Side-chain substitutions in a minibinder for a Sel1 repeat protein

The target was a Sel1 repeat family protein from Cephaloticoccus primus, or possibly one domain of it. Its binding site lay mostly on helices, with neighboring loops at the edges.

Target sequence: MLEQDPAKADNGTGKGFYRLGEFFENGLDSLKPDLREAIHWYRKAATQHNHLHAQLTLGLIYLAEVKRGVTGSASNYAEAARWLRKAADQGHPEAQVLLAVMHLEGLGVRESESEAEAWLEKANQDGLAVSKDALRERLQITPFRDWDFAQWRVWR

Starting minibinder, 69 residues: MSEEEVIKKVFKIAKKQWRLYEEEEKSGYISRDSEEARSKVLELLEALKFIYRNDPSFPFDDDDEEEEE

The site included the target's hydrophobic L20, F23, F24 and W41, with polar R19, H40 and K44 nearby and a loop running from L28 to L31. All structures and outcomes came from computation, not from experiment. Each step made one substitution in the baseline, the best design up to that point.

Step 1 changed V to R at position 10, in the binder's first helix, where valine had rested against target L20 and F24. The substitution was predicted to reduce binding greatly. No reliable bound arrangement emerged, probably because a long, charged side chain could not be buried among these hydrophobic groups. Valine was kept.

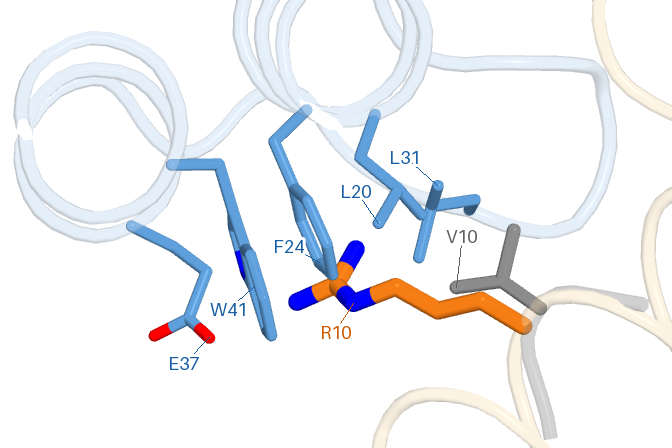
V to R at position 10, overlaid on the earlier pose near L20 and F24, with the old side chain gray, the new one orange and target residues blue. Each close-up shows one of several predicted models, with close polar atoms joined by dashes; the text goes by what most predictions agree on, which may be fewer bonds.

Step 2 changed V to Y at position 6, one turn earlier, where valine had touched target F24. The computed consequence for complex formation was a loss. The variant could not be placed with confidence, suggesting that the ring was too bulky for this space, and it was set aside.

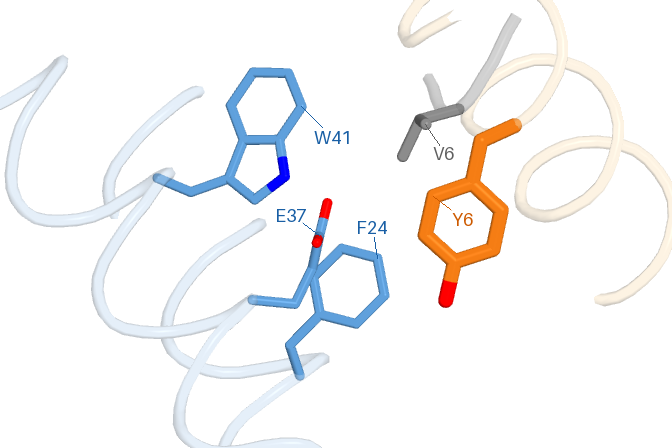
V to Y at position 6, with target F24, E37 and W41.

Step 3 changed E to S at position 3. The glutamate had hydrogen-bonded to target H40, lain against W41 and K44, and formed a salt bridge with K44. The variant was predicted to be a weaker binder than the baseline and was discarded. Its placement was uncertain; short, neutral serine presumably could not replace the carboxylate.

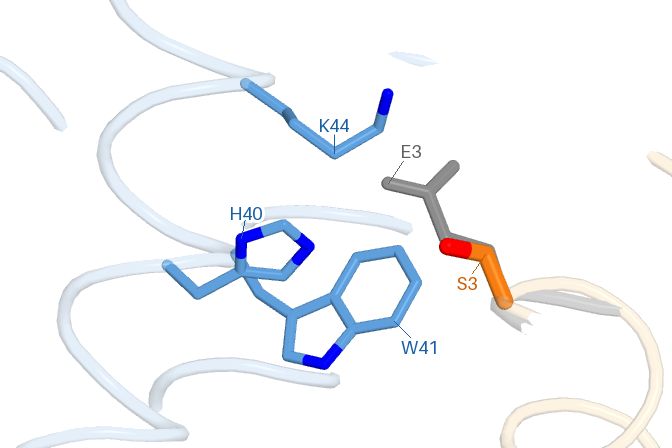
E to S at position 3, overlaid on the earlier pose beside target H40, W41 and K44.

Step 4 changed the same glutamate, E to D at position 3. Relative to the baseline, this was predicted to favor complex formation. Aspartate kept the hydrogen bond, salt bridge and W41 contact, although it no longer lay against K44, and binder I51 left target G16. A shorter side chain may have held the same charge with less flexibility to lose. D3 entered the baseline.

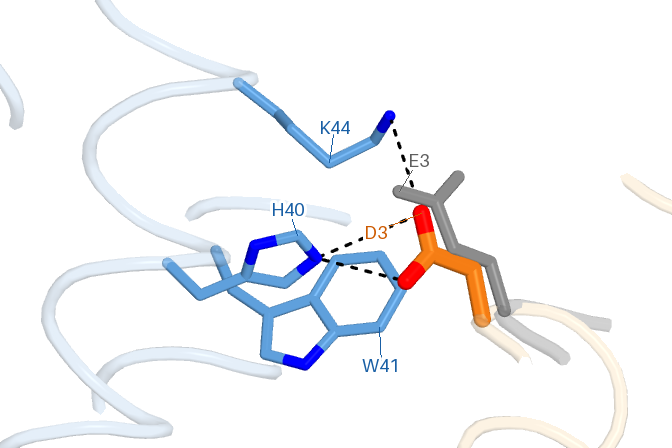
E to D at position 3, with target H40, W41 and K44.

Step 5 changed L to M at position 48, in the second helix, where leucine had met target L20. With methionine in place, the modelled binder roughly matched the baseline. The L20 contact persisted, while binder I51 regained target G16 and binder F50 left target N11. Either hydrophobic side chain apparently served, and leucine stayed.

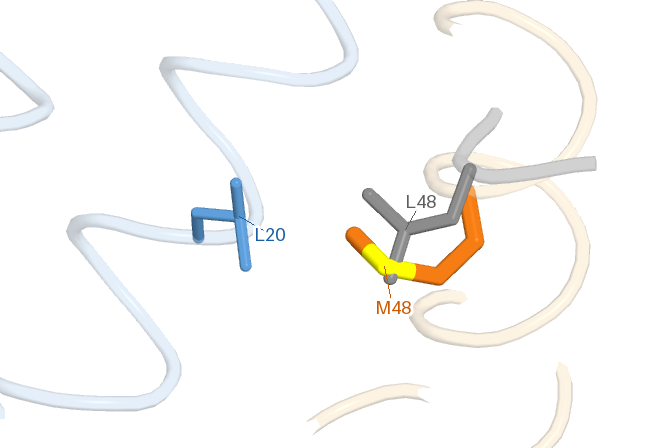
L to M at position 48, with target L20.

Step 6 changed F to Y at position 50, whose ring had touched target N11. The binder's predicted hold was neither tighter nor looser. Tyrosine made no lasting contact, implying that the N11 contact had contributed little. The baseline was unchanged.

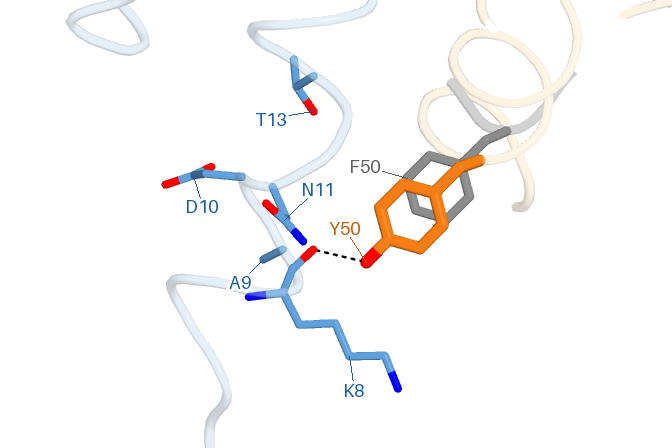
F to Y at position 50, with target N11 and its neighbors.

Step 7 changed Y to I at position 21, a first-helix residue without a steady target partner. The substitution was not expected to alter binding appreciably. Isoleucine likewise found no partner, and contacts gained and lost elsewhere seemed to balance. Tyrosine remained.

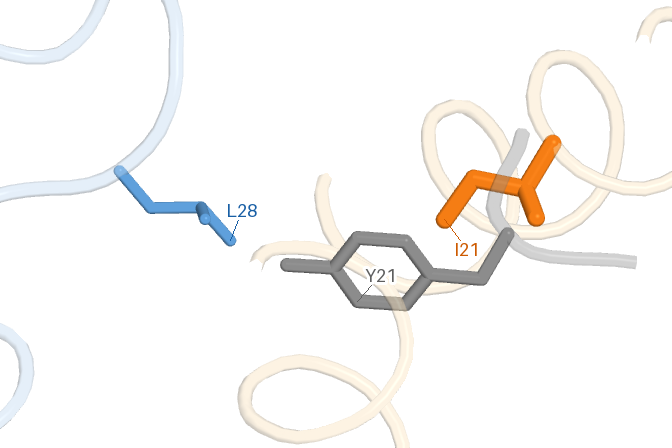
Y to I at position 21, with target L28.

Step 8 changed Q to R at position 17, where glutamine had leaned on L28 in the target loop. The computed result was a gain in complex formation. Arginine kept that contact and added a salt bridge with target D29, probably because it offered both reach and positive charge. Elsewhere, binder V10 met target L31, and binder K40 paired with target E22 while approaching the like-charged R19. R17 was carried forward.

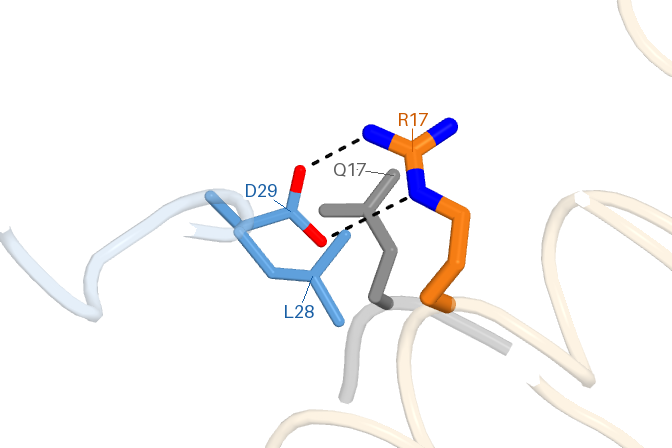
Q to R at position 17, with target L28 and D29.

Step 9 changed I to D at position 7, where isoleucine had nestled against target L20 and W41. This variant was predicted to be much the weaker binder and was rejected. No dependable complex was found. Aspartate, useful one turn away, here probably faced the cost of shedding water in a nonpolar environment.

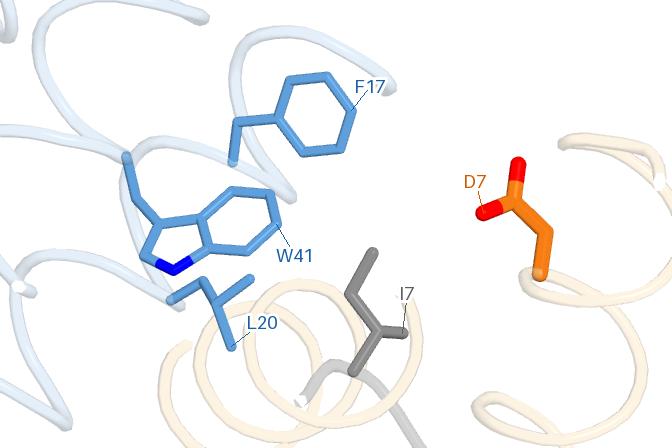
I to D at position 7, overlaid on the earlier pose near target F17, L20 and W41.

Step 10 changed R to N at position 17, where arginine had engaged target L28 and D29. In the model, this disfavored complex formation. Asparagine still touched L28 but made no salt bridge, and binder V10 and I13 lost their loop contacts. The result supported a role for the charge pair in securing the loop, and arginine stayed.

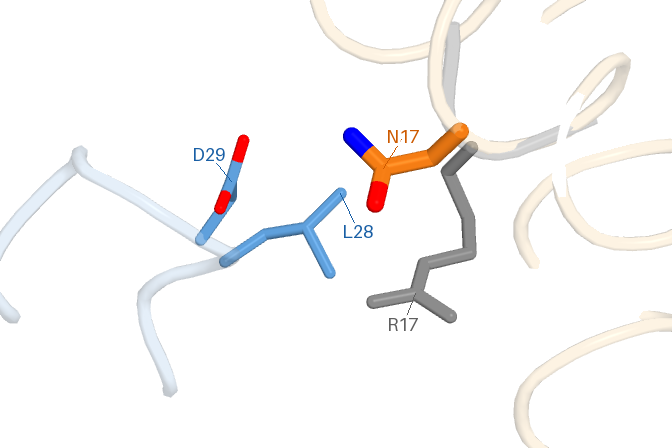
R to N at position 17, with target L28 and D29.

Step 11 changed V to I at position 10, by then in contact with target L20, F24 and L31. With isoleucine in place, the binder was predicted to underperform the baseline. Those partners remained, but binder I13 lost target L31 and binder R17 lost target L28. Even one added carbon may have crowded the loop, so valine was retained.

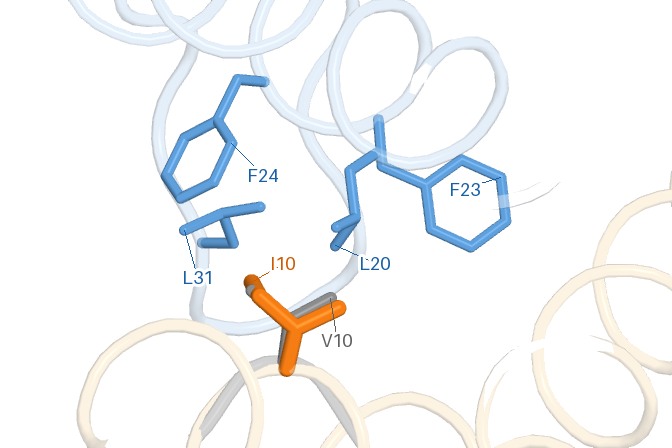
V to I at position 10, with target L20, F23, F24 and L31.

Step 12 changed A to R at position 14, where alanine had only grazed target L28. The predicted hold became looser. Arginine found no steady partner and the binder shifted, making new contacts but separating its D3 from target H40 and W41 and its I7 from target L20. There was probably too little room for a large residue. Alanine was kept.

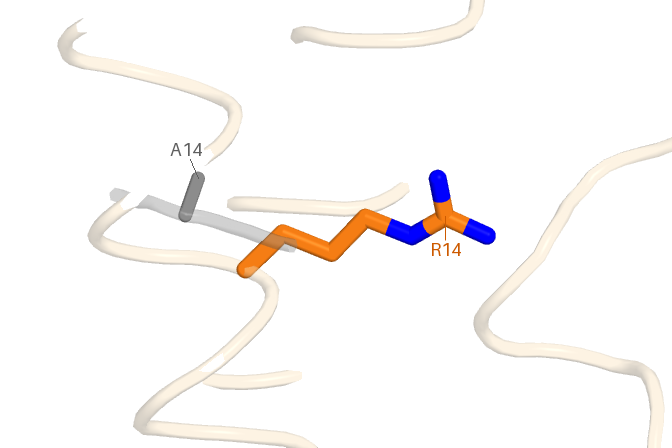
A to R at position 14, with the old binder overlaid on the new pose and no target residue near enough to draw.

Step 13 changed E to W at position 43, in the second helix, where glutamate had formed salt bridges with target K15 and R19. Predicted binding was essentially unaltered. Tryptophan lay against R19, binder V10 and I13 traded target L31 for F23, and binder K40 no longer sat close to R19. New packing and reduced repulsion may have offset the lost salt bridges. The substitution was not adopted.

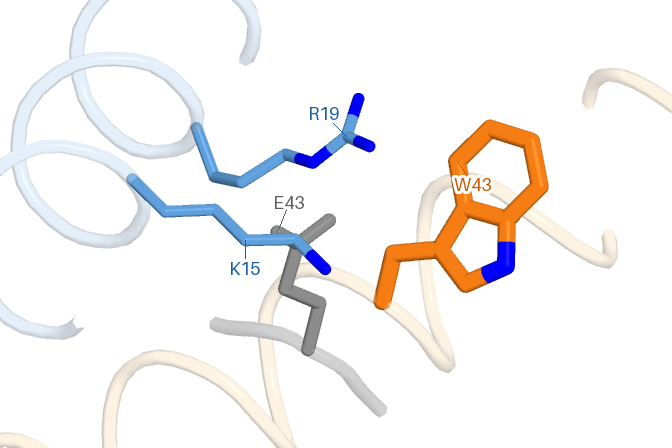
E to W at position 43, with target K15 and R19.

Step 14 changed A to P at position 47, where alanine had brushed target G12 and G16. The modelled effect on complex formation was a loss. Proline pressed against G16, but binder V10 left target L31 and the salt bridge from binder K40 to target E22 disappeared. Lacking a backbone amide hydrogen, proline may have distorted the helix. It was dropped.

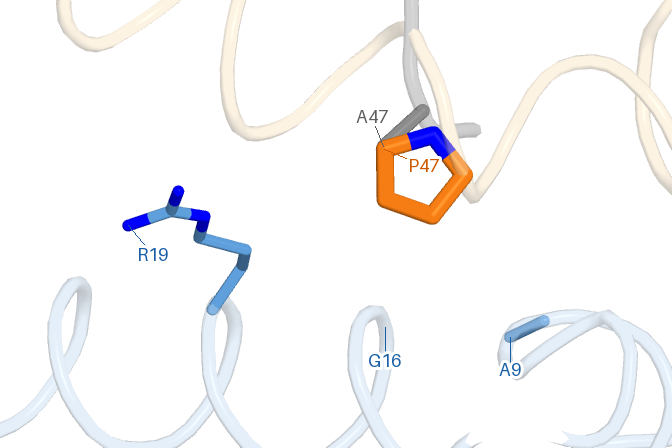
A to P at position 47 near target A9, G16 and R19, with the old binder overlaid on the new pose.

Step 15 changed L to F at position 44, where leucine had sat against target R19, L20 and F23. The variant was predicted to be stronger than the baseline. Its partners were the same, and binder I7 lost target L20, so the contacts alone did not explain the gain. The broader ring may have filled the space more completely. F44 joined the baseline.

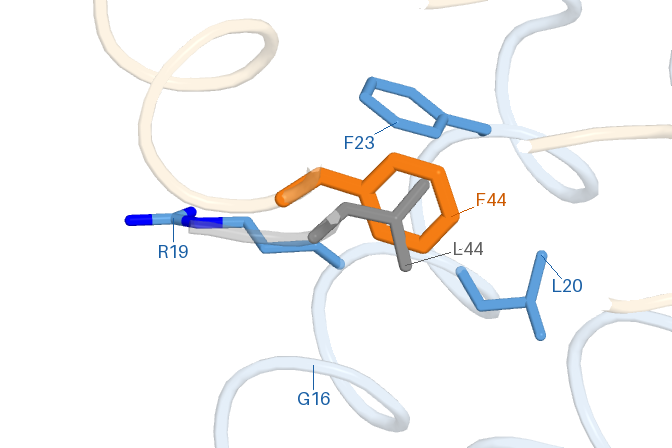
L to F at position 44, with target G16, R19, L20 and F23.

Step 16 changed V to A at position 10, where valine still met target L20, F24 and L31. This was computed to disfavor complex formation. The binder shifted, alanine touched F23 and F24, and binder V6 lost target W41. Since both larger and smaller residues had fared worse, valine seemed to fit the space closely, and it stayed.

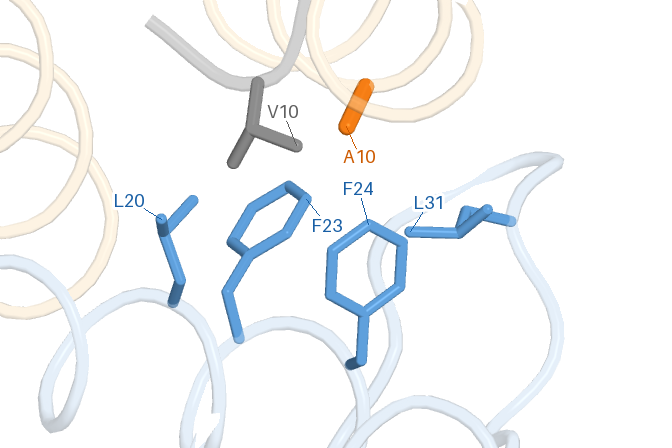
V to A at position 10, with target L20, F23, F24 and L31.

Step 17 changed A to S at position 47, again beside target G12 and G16. With serine in place, the binder was expected to perform about as well as the baseline. Serine hydrogen-bonded to the backbone of these glycines, perhaps merely replacing bonds to water. Alanine was retained.

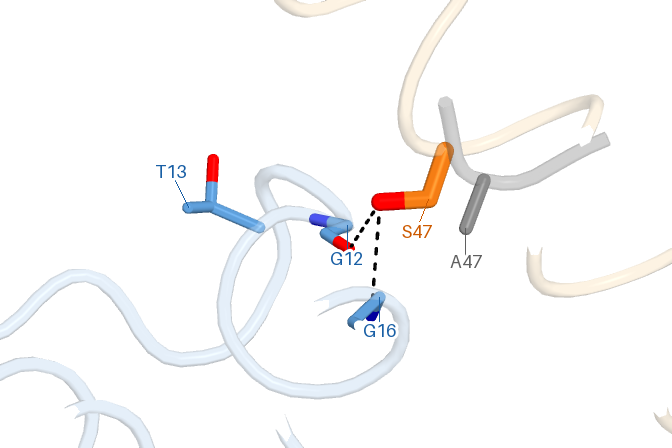
A to S at position 47, with target G12, T13 and G16.

The best design thus combined E to D at position 3, Q to R at position 17 and L to F at position 44. It was predicted to bind far better than the starting design, with a confidently modelled interface.

Final sequence: MSDEEVIKKVFKIAKKRWRLYEEEEKSGYISRDSEEARSKVLEFLEALKFIYRNDPSFPFDDDDEEEEE

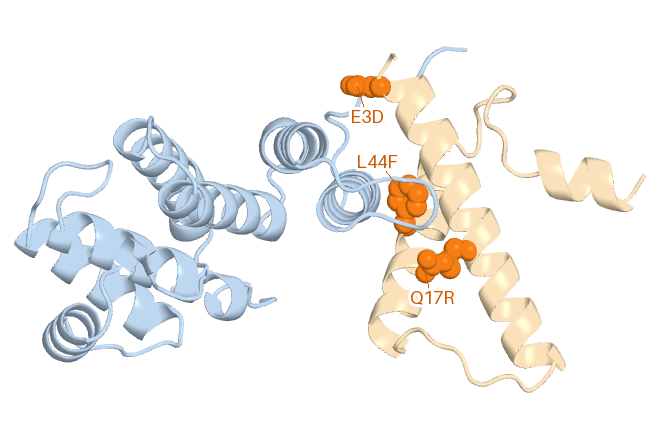
The final complex, with the target pale blue, the binder pale orange and the substituted side chains as orange spheres.

For this target, the predictions favored a closely fitted hydrophobic center bordered by complementary charges. Binder V6, I7 and V10 covered the target's L20, F24 and W41 patch, with valine preferred at position 10, while an aromatic residue at position 44 suited target R19, L20 and F23. At the borders, they favored a short acidic residue at position 3 for target H40 and K44, and a long basic one at position 17 for target D29, with binder I13 resting on the same loop. Positions 21, 43, 48 and 50 tolerated the substitutions tried, and position 47 accepted alanine or serine. The predictions argued against charge at positions 7 and 10, bulk at positions 6 and 14, short neutral residues at positions 3 and 17, and proline at position 47.